# Redesigning a minibinder for the pilin FimA

The target is the P pilus assembly protein FimA, a pilin from Actinomycetes.

Target sequence: MALTISASGTQAATINTEHTLTTLTGPKTFTLHVDCNAMSHGSGTADELELRIKANVLSGGTERVVYFALFTGAQDIPIKISLPVPVPQTATVTLKQTAGTGRSFPWAITTPD

Starting binder: VNYNYSKDWLSERIMYLALQGDESNLKEIIEMMEALAKKDRKLAKRAIQVILSEFDLSERMMEEMKKLYKRLFGEDFDSKYFQ

Computed backbone of the complex, before any changes:
Amino acid sequence: MALTISASGTQAATINTEHTLTTLTGPKTFTLHVDCNAMSHGSGTADELELRIKANVLSGGTERVVYFALFTGAQDIPIKISLPVPVPQTATVTLKQTAGTGRSFPWAITTPD
Amino acid sequence: VNYNYSKDWLSERIMYLALQGDESNLKEIIEMMEALAKKDRKLAKRAIQVILSEFDLSERMMEEMKKLYKRLFGEDFDSKYFQ
Repeated sequence: MALTISASGTQAATINTEHTLTTLTGPKTFTLHVDCNAMSHGSGTADELELRIKANVLSGGTERVVYFALFTGAQDIPIKISLPVPVPQTATVTLKQTAGTGRSFPWAITTPD
Repeated sequence: VNYNYSKDWLSERIMYLALQGDESNLKEIIEMMEALAKKDRKLAKRAIQVILSEFDLSERMMEEMKKLYKRLFGEDFDSKYFQ
């Protein structure tokens, strides 16, 4: 069994914009990876970053948050890896920077095969 | 409770428990949020704001999180901040 990259990219964040990184199609389990090395404490306002995965249960159903992570300032361990998220139907993965200077975040979604 | 946990670990654990919506976790969420606030007050404040504005909480959990917010930050929670 090996991990497969399901999607990847680099997201340039606009402050307070919830950027869709990708959508996911199940039934599969997915893990989000984000490189937060660009985050800093800044001179006045520390960077703040929010990661969300929103999933539904049935096709066409309402997507609701099933994974949330929040980070502030410079990150001692810059590669952030989510808990595995089982997705029965669909999900949307988002990145929102809520403070600081907009940074660029490399990201990837992996799934076991 | 091991209060030497990192702020990132505390934040991720709090958000995980809050997403479960299980009132039996309420005491643990409150204790960890108090520990988080001692390590990074702004992070704790934003975490409660997200929980109150975006998570599906029972009425009791909502009330207790609002009380905690007031206790830790000296202000009432206003959901208009996060629309």

All structures and effects on binding here are predictions, judged from how a computer model scores the interface rather than from measurements.

## Round 1

What do the binder changes Asp8→Trp, Glu12→Met and Ala47→Tyr do together? The result is far inferior by the score, and the starting design remains the incumbent. In its first helix, Asp8 packs on the target's Phe71 and forms a salt bridge with Lys80, while the other two residues only graze FimA. The variant has no reliable placement. The added bulk may not fit, though no single change can be blamed.

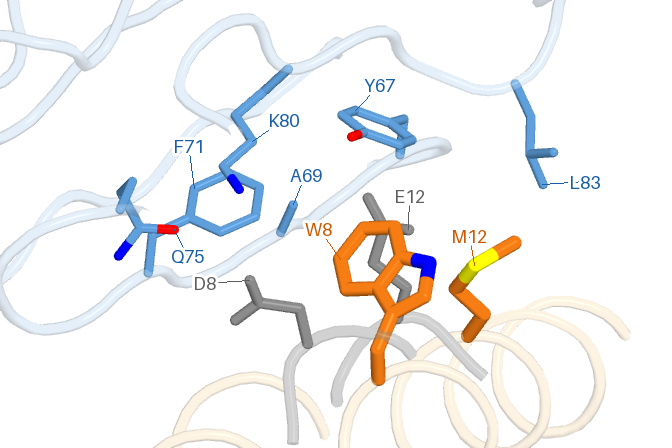
Asp8→Trp and Glu12→Met near the target's Tyr67, Phe71 and Lys80, with old side chains gray, new ones orange and target residues blue. These views use one predicted model apiece and draw its polar contacts as dashes; only those that persist from model to model count as bonds in the text.

## Round 2

What if two charges in the binder's third helix are reversed, through Arg46→Asp and Glu54→Lys? The score is about level, and the incumbent stays. Originally, Arg46 pairs with the target's Glu50, and Glu54 with its Arg52. Now the binder shifts: Lys54 takes over Glu50, and Asp46 hydrogen-bonds to FimA's Thr72. Each also lies near like charges, so gains and losses may cancel.

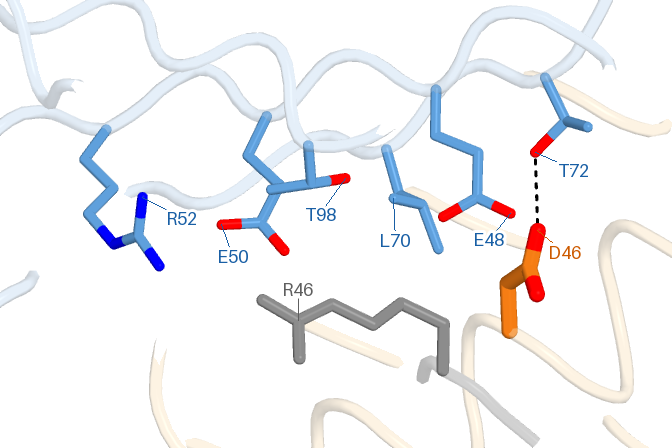
Arg46→Asp beside the target's Glu48, Glu50 and Thr72.

## Round 3

How does the binder fare with Asp8→Ser and Val50→Asn? By the score it is far inferior, and both changes are dropped. Asp8's salt bridge and Val50's packing on the target's Phe68 are both at stake. The model cannot position the variant with confidence, leaving their separate effects unclear.

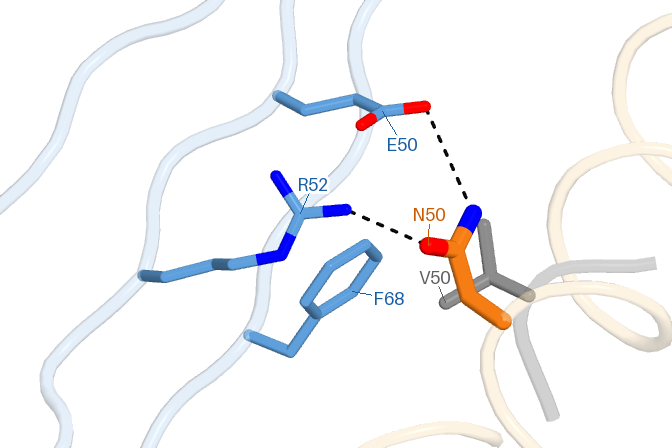
Val50→Asn with the target's Glu50, Arg52 and Phe68.

## Round 4

Where do Val1→Ser and Leu43→Phe lead? They give a design superior by the score, which becomes the incumbent. Binder position 1 has no lasting contact either way. In the third helix, Leu43 packs on the target's Leu70 and Thr72, and Phe43 extends this to Phe71. Elsewhere, binder Lys7 gains packing on Thr72, and binder Phe55 on Val65. The broader nonpolar ring is the likelier contributor, although it is not tested alone.

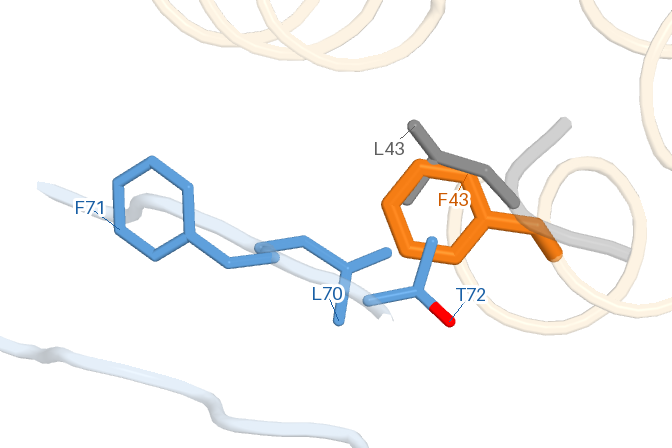
Leu43→Phe against the target's Leu70, Phe71 and Thr72.

## Round 5

What comes of Asp8→Gln with Lys42→Arg? The pair is superior by the score and is carried forward. In the incumbent, Asp8 now only brushes the target, whereas Gln8 packs on its Phe71. In the third helix, Lys42 scarcely reaches the target's Glu48, while Arg42 forms a salt bridge with it. Either gain could matter.

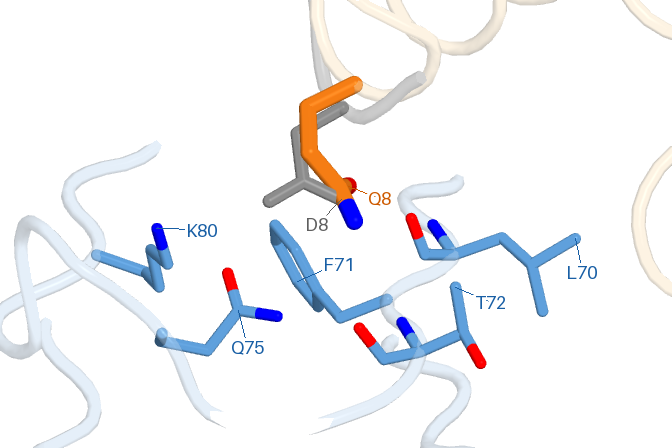
Asp8→Gln near the target's Phe71, Gln75 and Lys80.

## Round 6

What does Phe43→Asp do on its own? It makes the design far inferior by the score, so Phe43 stays. Asp43 hydrogen-bonds to the target's Thr72 and still touches Leu70, but loses Phe71. The binder's Tyr16 and Leu19 also lose packing. The new polar bonds apparently cannot repay losing the ring and placing a charge against a largely nonpolar patch.

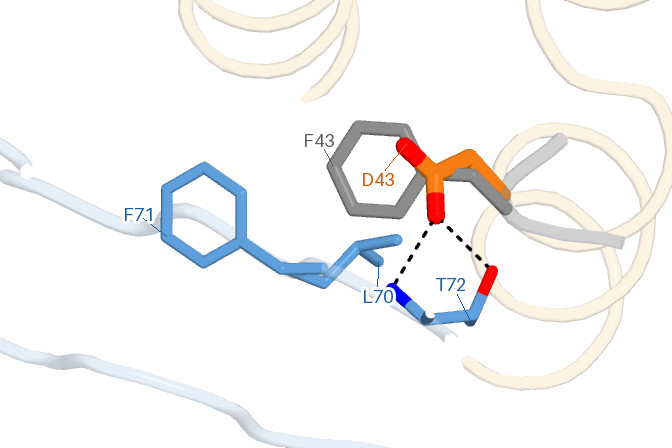
Phe43→Asp by the target's Leu70, Phe71 and Thr72, with the old binder laid onto the new pose.

## Round 7

How about Arg46→His? This variant proves far inferior by the score and is set aside. His46 hydrogen-bonds to the target's Glu48 and Glu50, but Arg46's salt bridge to Glu50 is gone, and binder Glu54 now lies close to that acid. Unrelieved repulsion may be the cost. That would fit round 2, where Lys54 supplies a replacement positive charge.

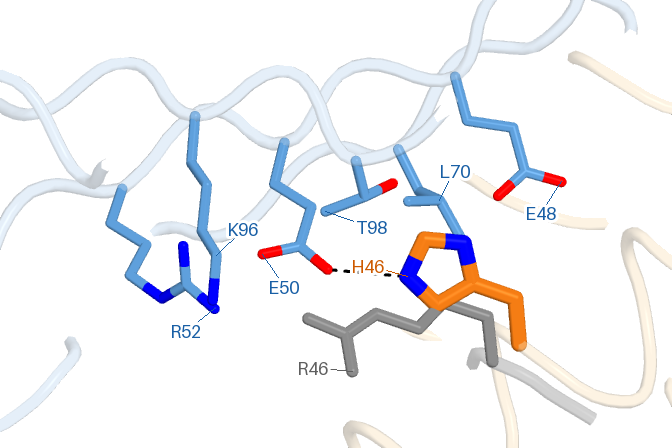
Arg46→His among the target's Glu48, Glu50, Leu70 and Thr98.

## Round 8

What happens with Val50→Asn alone? By the score, it is far inferior to the incumbent, which keeps its valine. Asn50 still packs on the target's Phe68 and adds hydrogen bonds to its Glu50 and Arg52. Burying an amide beside an aromatic ring probably costs more than those bonds return. This change may also account for much of round 3.

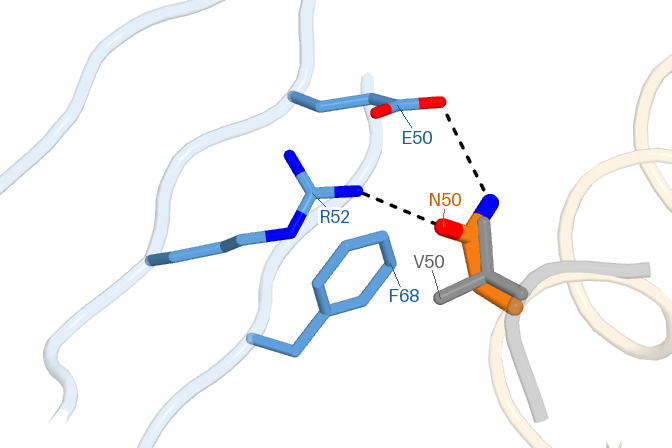
Val50→Asn beside the target's Phe68, Glu50 and Arg52.

## Round 9

What is the effect of Asp40→Glu, in the loop before the binder's third helix? The design is inferior by the score, and Asp40 is retained. Both side chains merely skim the target's Thr72, so the contacts do not explain the difference.

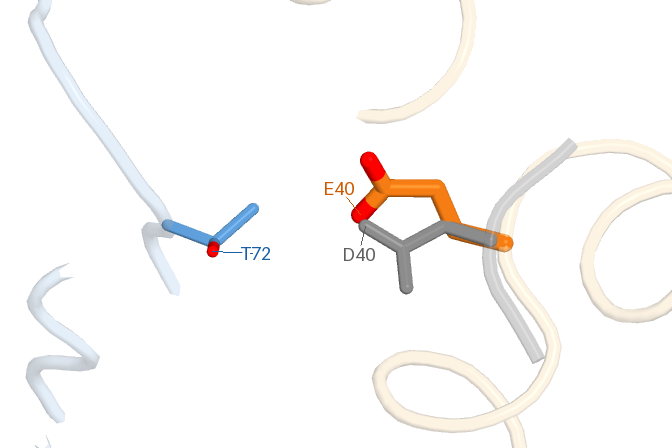
Asp40→Glu near the target's Thr72.

## Round 10

And if Asp40→Glu comes with Glu54→Tyr and Asp56→Glu? The trio is far inferior by the score, leaving the incumbent in place. Glu56 keeps the loop's salt bridge to the target's Arg64, but Tyr54 gives up the one to Arg52 and hardly touches FimA. That lost pairing plausibly adds to the cost of Glu40.

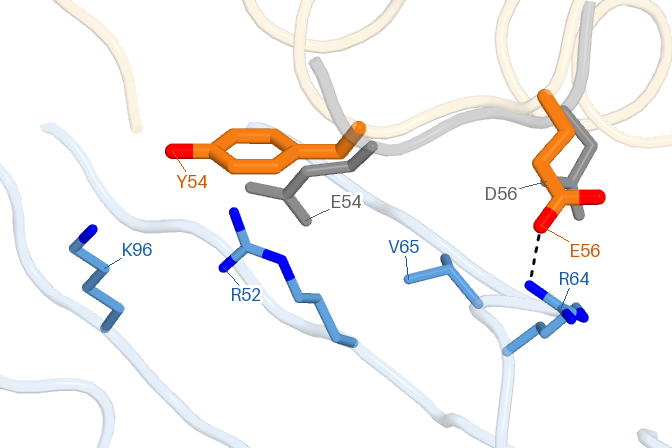
Glu54→Tyr and Asp56→Glu with the target's Arg52, Arg64 and Lys96.

## Round 11

How do Met15→His, Arg46→Lys and Asp56→Tyr work out? Together they are inferior by the score, and none is kept. His15, in the first helix, packs on the target's Phe68 as methionine does. Lys46 pairs with FimA's Glu48 instead of Glu50, and Tyr56 loses the salt bridge to Arg64. Poorer charge matching is one possible reason, and the more polar residue on Phe68 is another.

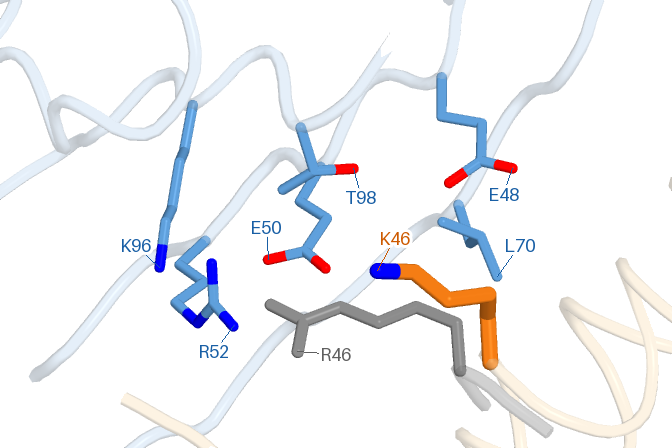
Arg46→Lys near the target's Glu48, Glu50 and Leu70.

## Round 12

What follows from Leu19→Met, Arg42→Asn and Gln83→Thr? The outcome is far inferior by the score, so the incumbent stands. Its Leu19 lies along the target strand at Val65, Val66 and Tyr67, its Arg42 pairs with Glu48, and its Gln83 has no stable contact. The variant finds no convincing binding position, perhaps because two anchors are disturbed at once.

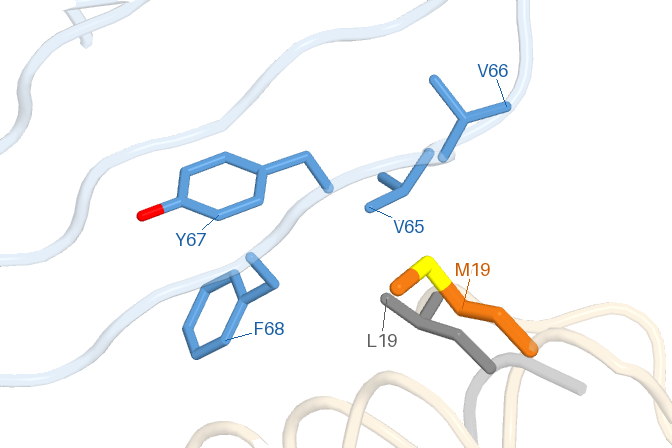
Leu19→Met along the target's Val65, Val66, Tyr67 and Phe68.

## Round 13

What does Arg42→Ala do by itself? It is inferior by the score, and the arginine stays. Alanine is short and uncharged, so it loses the salt bridge to the target's Glu48 and makes no steady contact in its place. This isolated change suggests that Arg42 contributes to predicted binding.

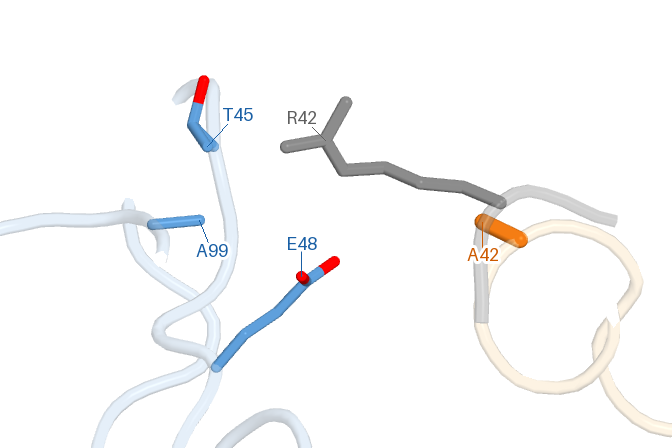
Arg42→Ala near the target's Thr45, Glu48 and Ala99.

## Round 14

How does the first helix take Ser11→Trp and Tyr16→Trp? The design comes out far inferior by the score and is discarded. In the incumbent, Ser11 just grazes the target's Leu70, and Tyr16 packs on its Leu83. With two tryptophans, the model settles on no trustworthy arrangement. Crowding is a possible cause, as in round 1.

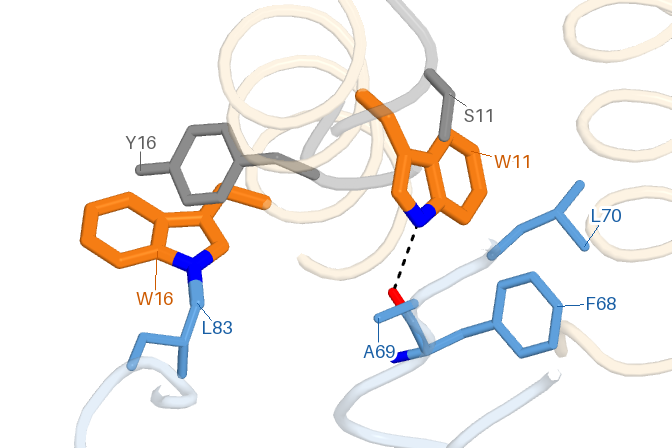
Ser11→Trp and Tyr16→Trp by the target's Phe68, Leu70 and Leu83.

## Round 15

What about Asp40→Asn, Glu54→Ala and Phe55→Gln? This set is far inferior by the score and is not adopted. Asp40 has little contact to lose, but Ala54 cannot form a salt bridge with the target's Arg52, and Gln55 removes the ring that rests on Phe68. No dependable complex emerges, so blaming those two losses remains an inference.

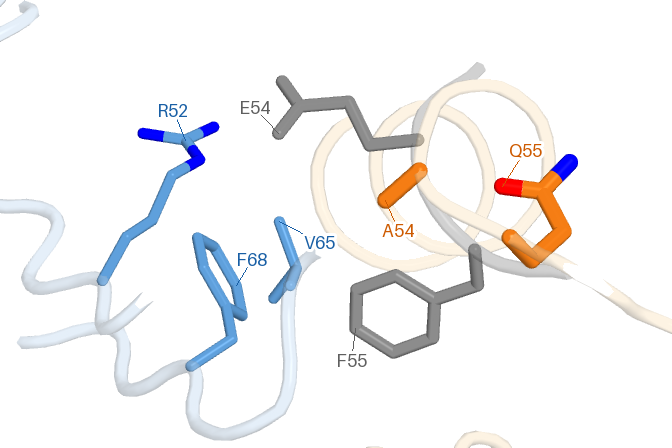
Glu54→Ala and Phe55→Gln with the target's Arg52, Val65 and Phe68.

## Round 16

What does Phe82→Tyr, in the binder's tail, bring? Superior by the score, it becomes the new incumbent. Phe82 has no persistent target contact, while Tyr82 lightly touches the target's Arg52, and the backbone of binder Gln83 gains a hydrogen bond to Lys96. The added hydroxyl may help settle the tail against this polar surface.

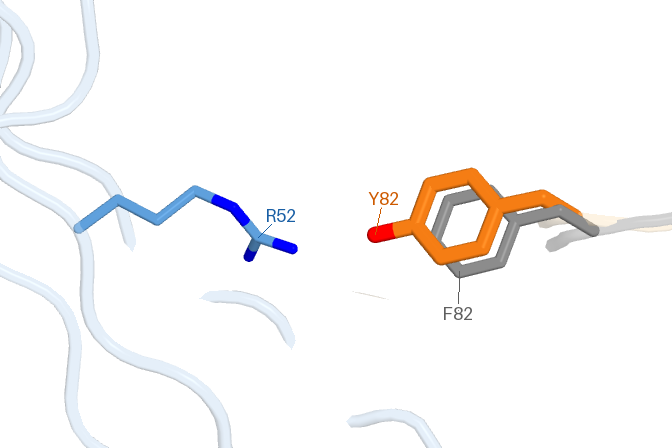
Phe82→Tyr near the target's Arg52.

## Round 17

Where do Tyr5→Arg, Lys7→Leu and Asp40→Asn leave the design? It is superior by the score, and all three are kept. Binder position 5 stays clear of FimA, Leu7 touches the target's Thr72 less than Lys7 does, and Asn40 still only skims it. The gains lie elsewhere: the binder's Ser1 backbone hydrogen-bonds to the target's Asp76, and its Asn4 packs there. The changes may reposition the start of the first helix, but none can be credited individually.

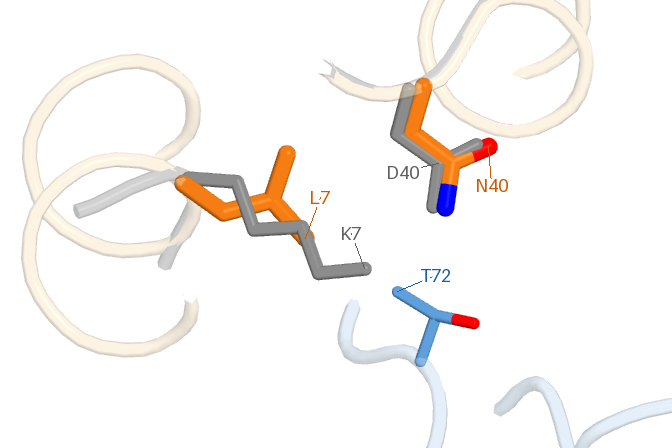
Lys7→Leu and Asp40→Asn near the target's Thr72.

## What FimA wants from a binder

The best design comes from round 17. It is far superior to the start by the score, with a confidently predicted interface.

Final binder: SNYNRSLQWLSERIMYLALQGDESNLKEIIEMMEALAKKNRRFAKRAIQVILSEFDLSERMMEEMKKLYKRLFGEDFDSKYYQ

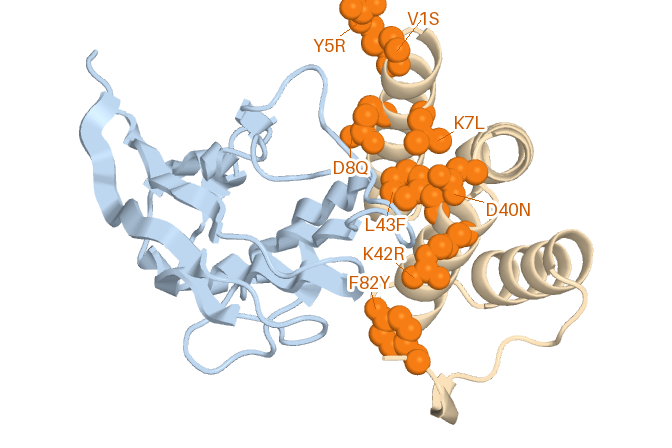
The final complex, with the target pale blue, the binder pale orange and side chains that differ from the start as orange spheres.

The predictions favor nonpolar cover for the target strand from Val65 to Thr72. The binder's Phe43 spans Leu70, Phe71 and Thr72, its Met15, Val50 and Phe55 gather on Phe68, and its Leu19 rests on Val65 and Tyr67. Binder Gln8 and Tyr16 add packing on Phe71 and Leu83. Single changes give the clearest support to an aromatic ring at position 43 and a compact nonpolar side chain at 50.

Around this core, the predictions favor matched charges: binder Arg42 and Arg46 for the target's Glu48 and Glu50, and binder Glu54 and Asp56 for its Arg52 and Arg64. The two arginines have the firmer evidence. They also favor tyrosine at binder position 82, and both ends of the final binder reach target partners, Asp76 and Lys96.

They disfavor trading nonpolar packing or a salt bridge for extra hydrogen bonds, glutamate at position 40 and, less certainly, combinations that put tryptophan on the first helix.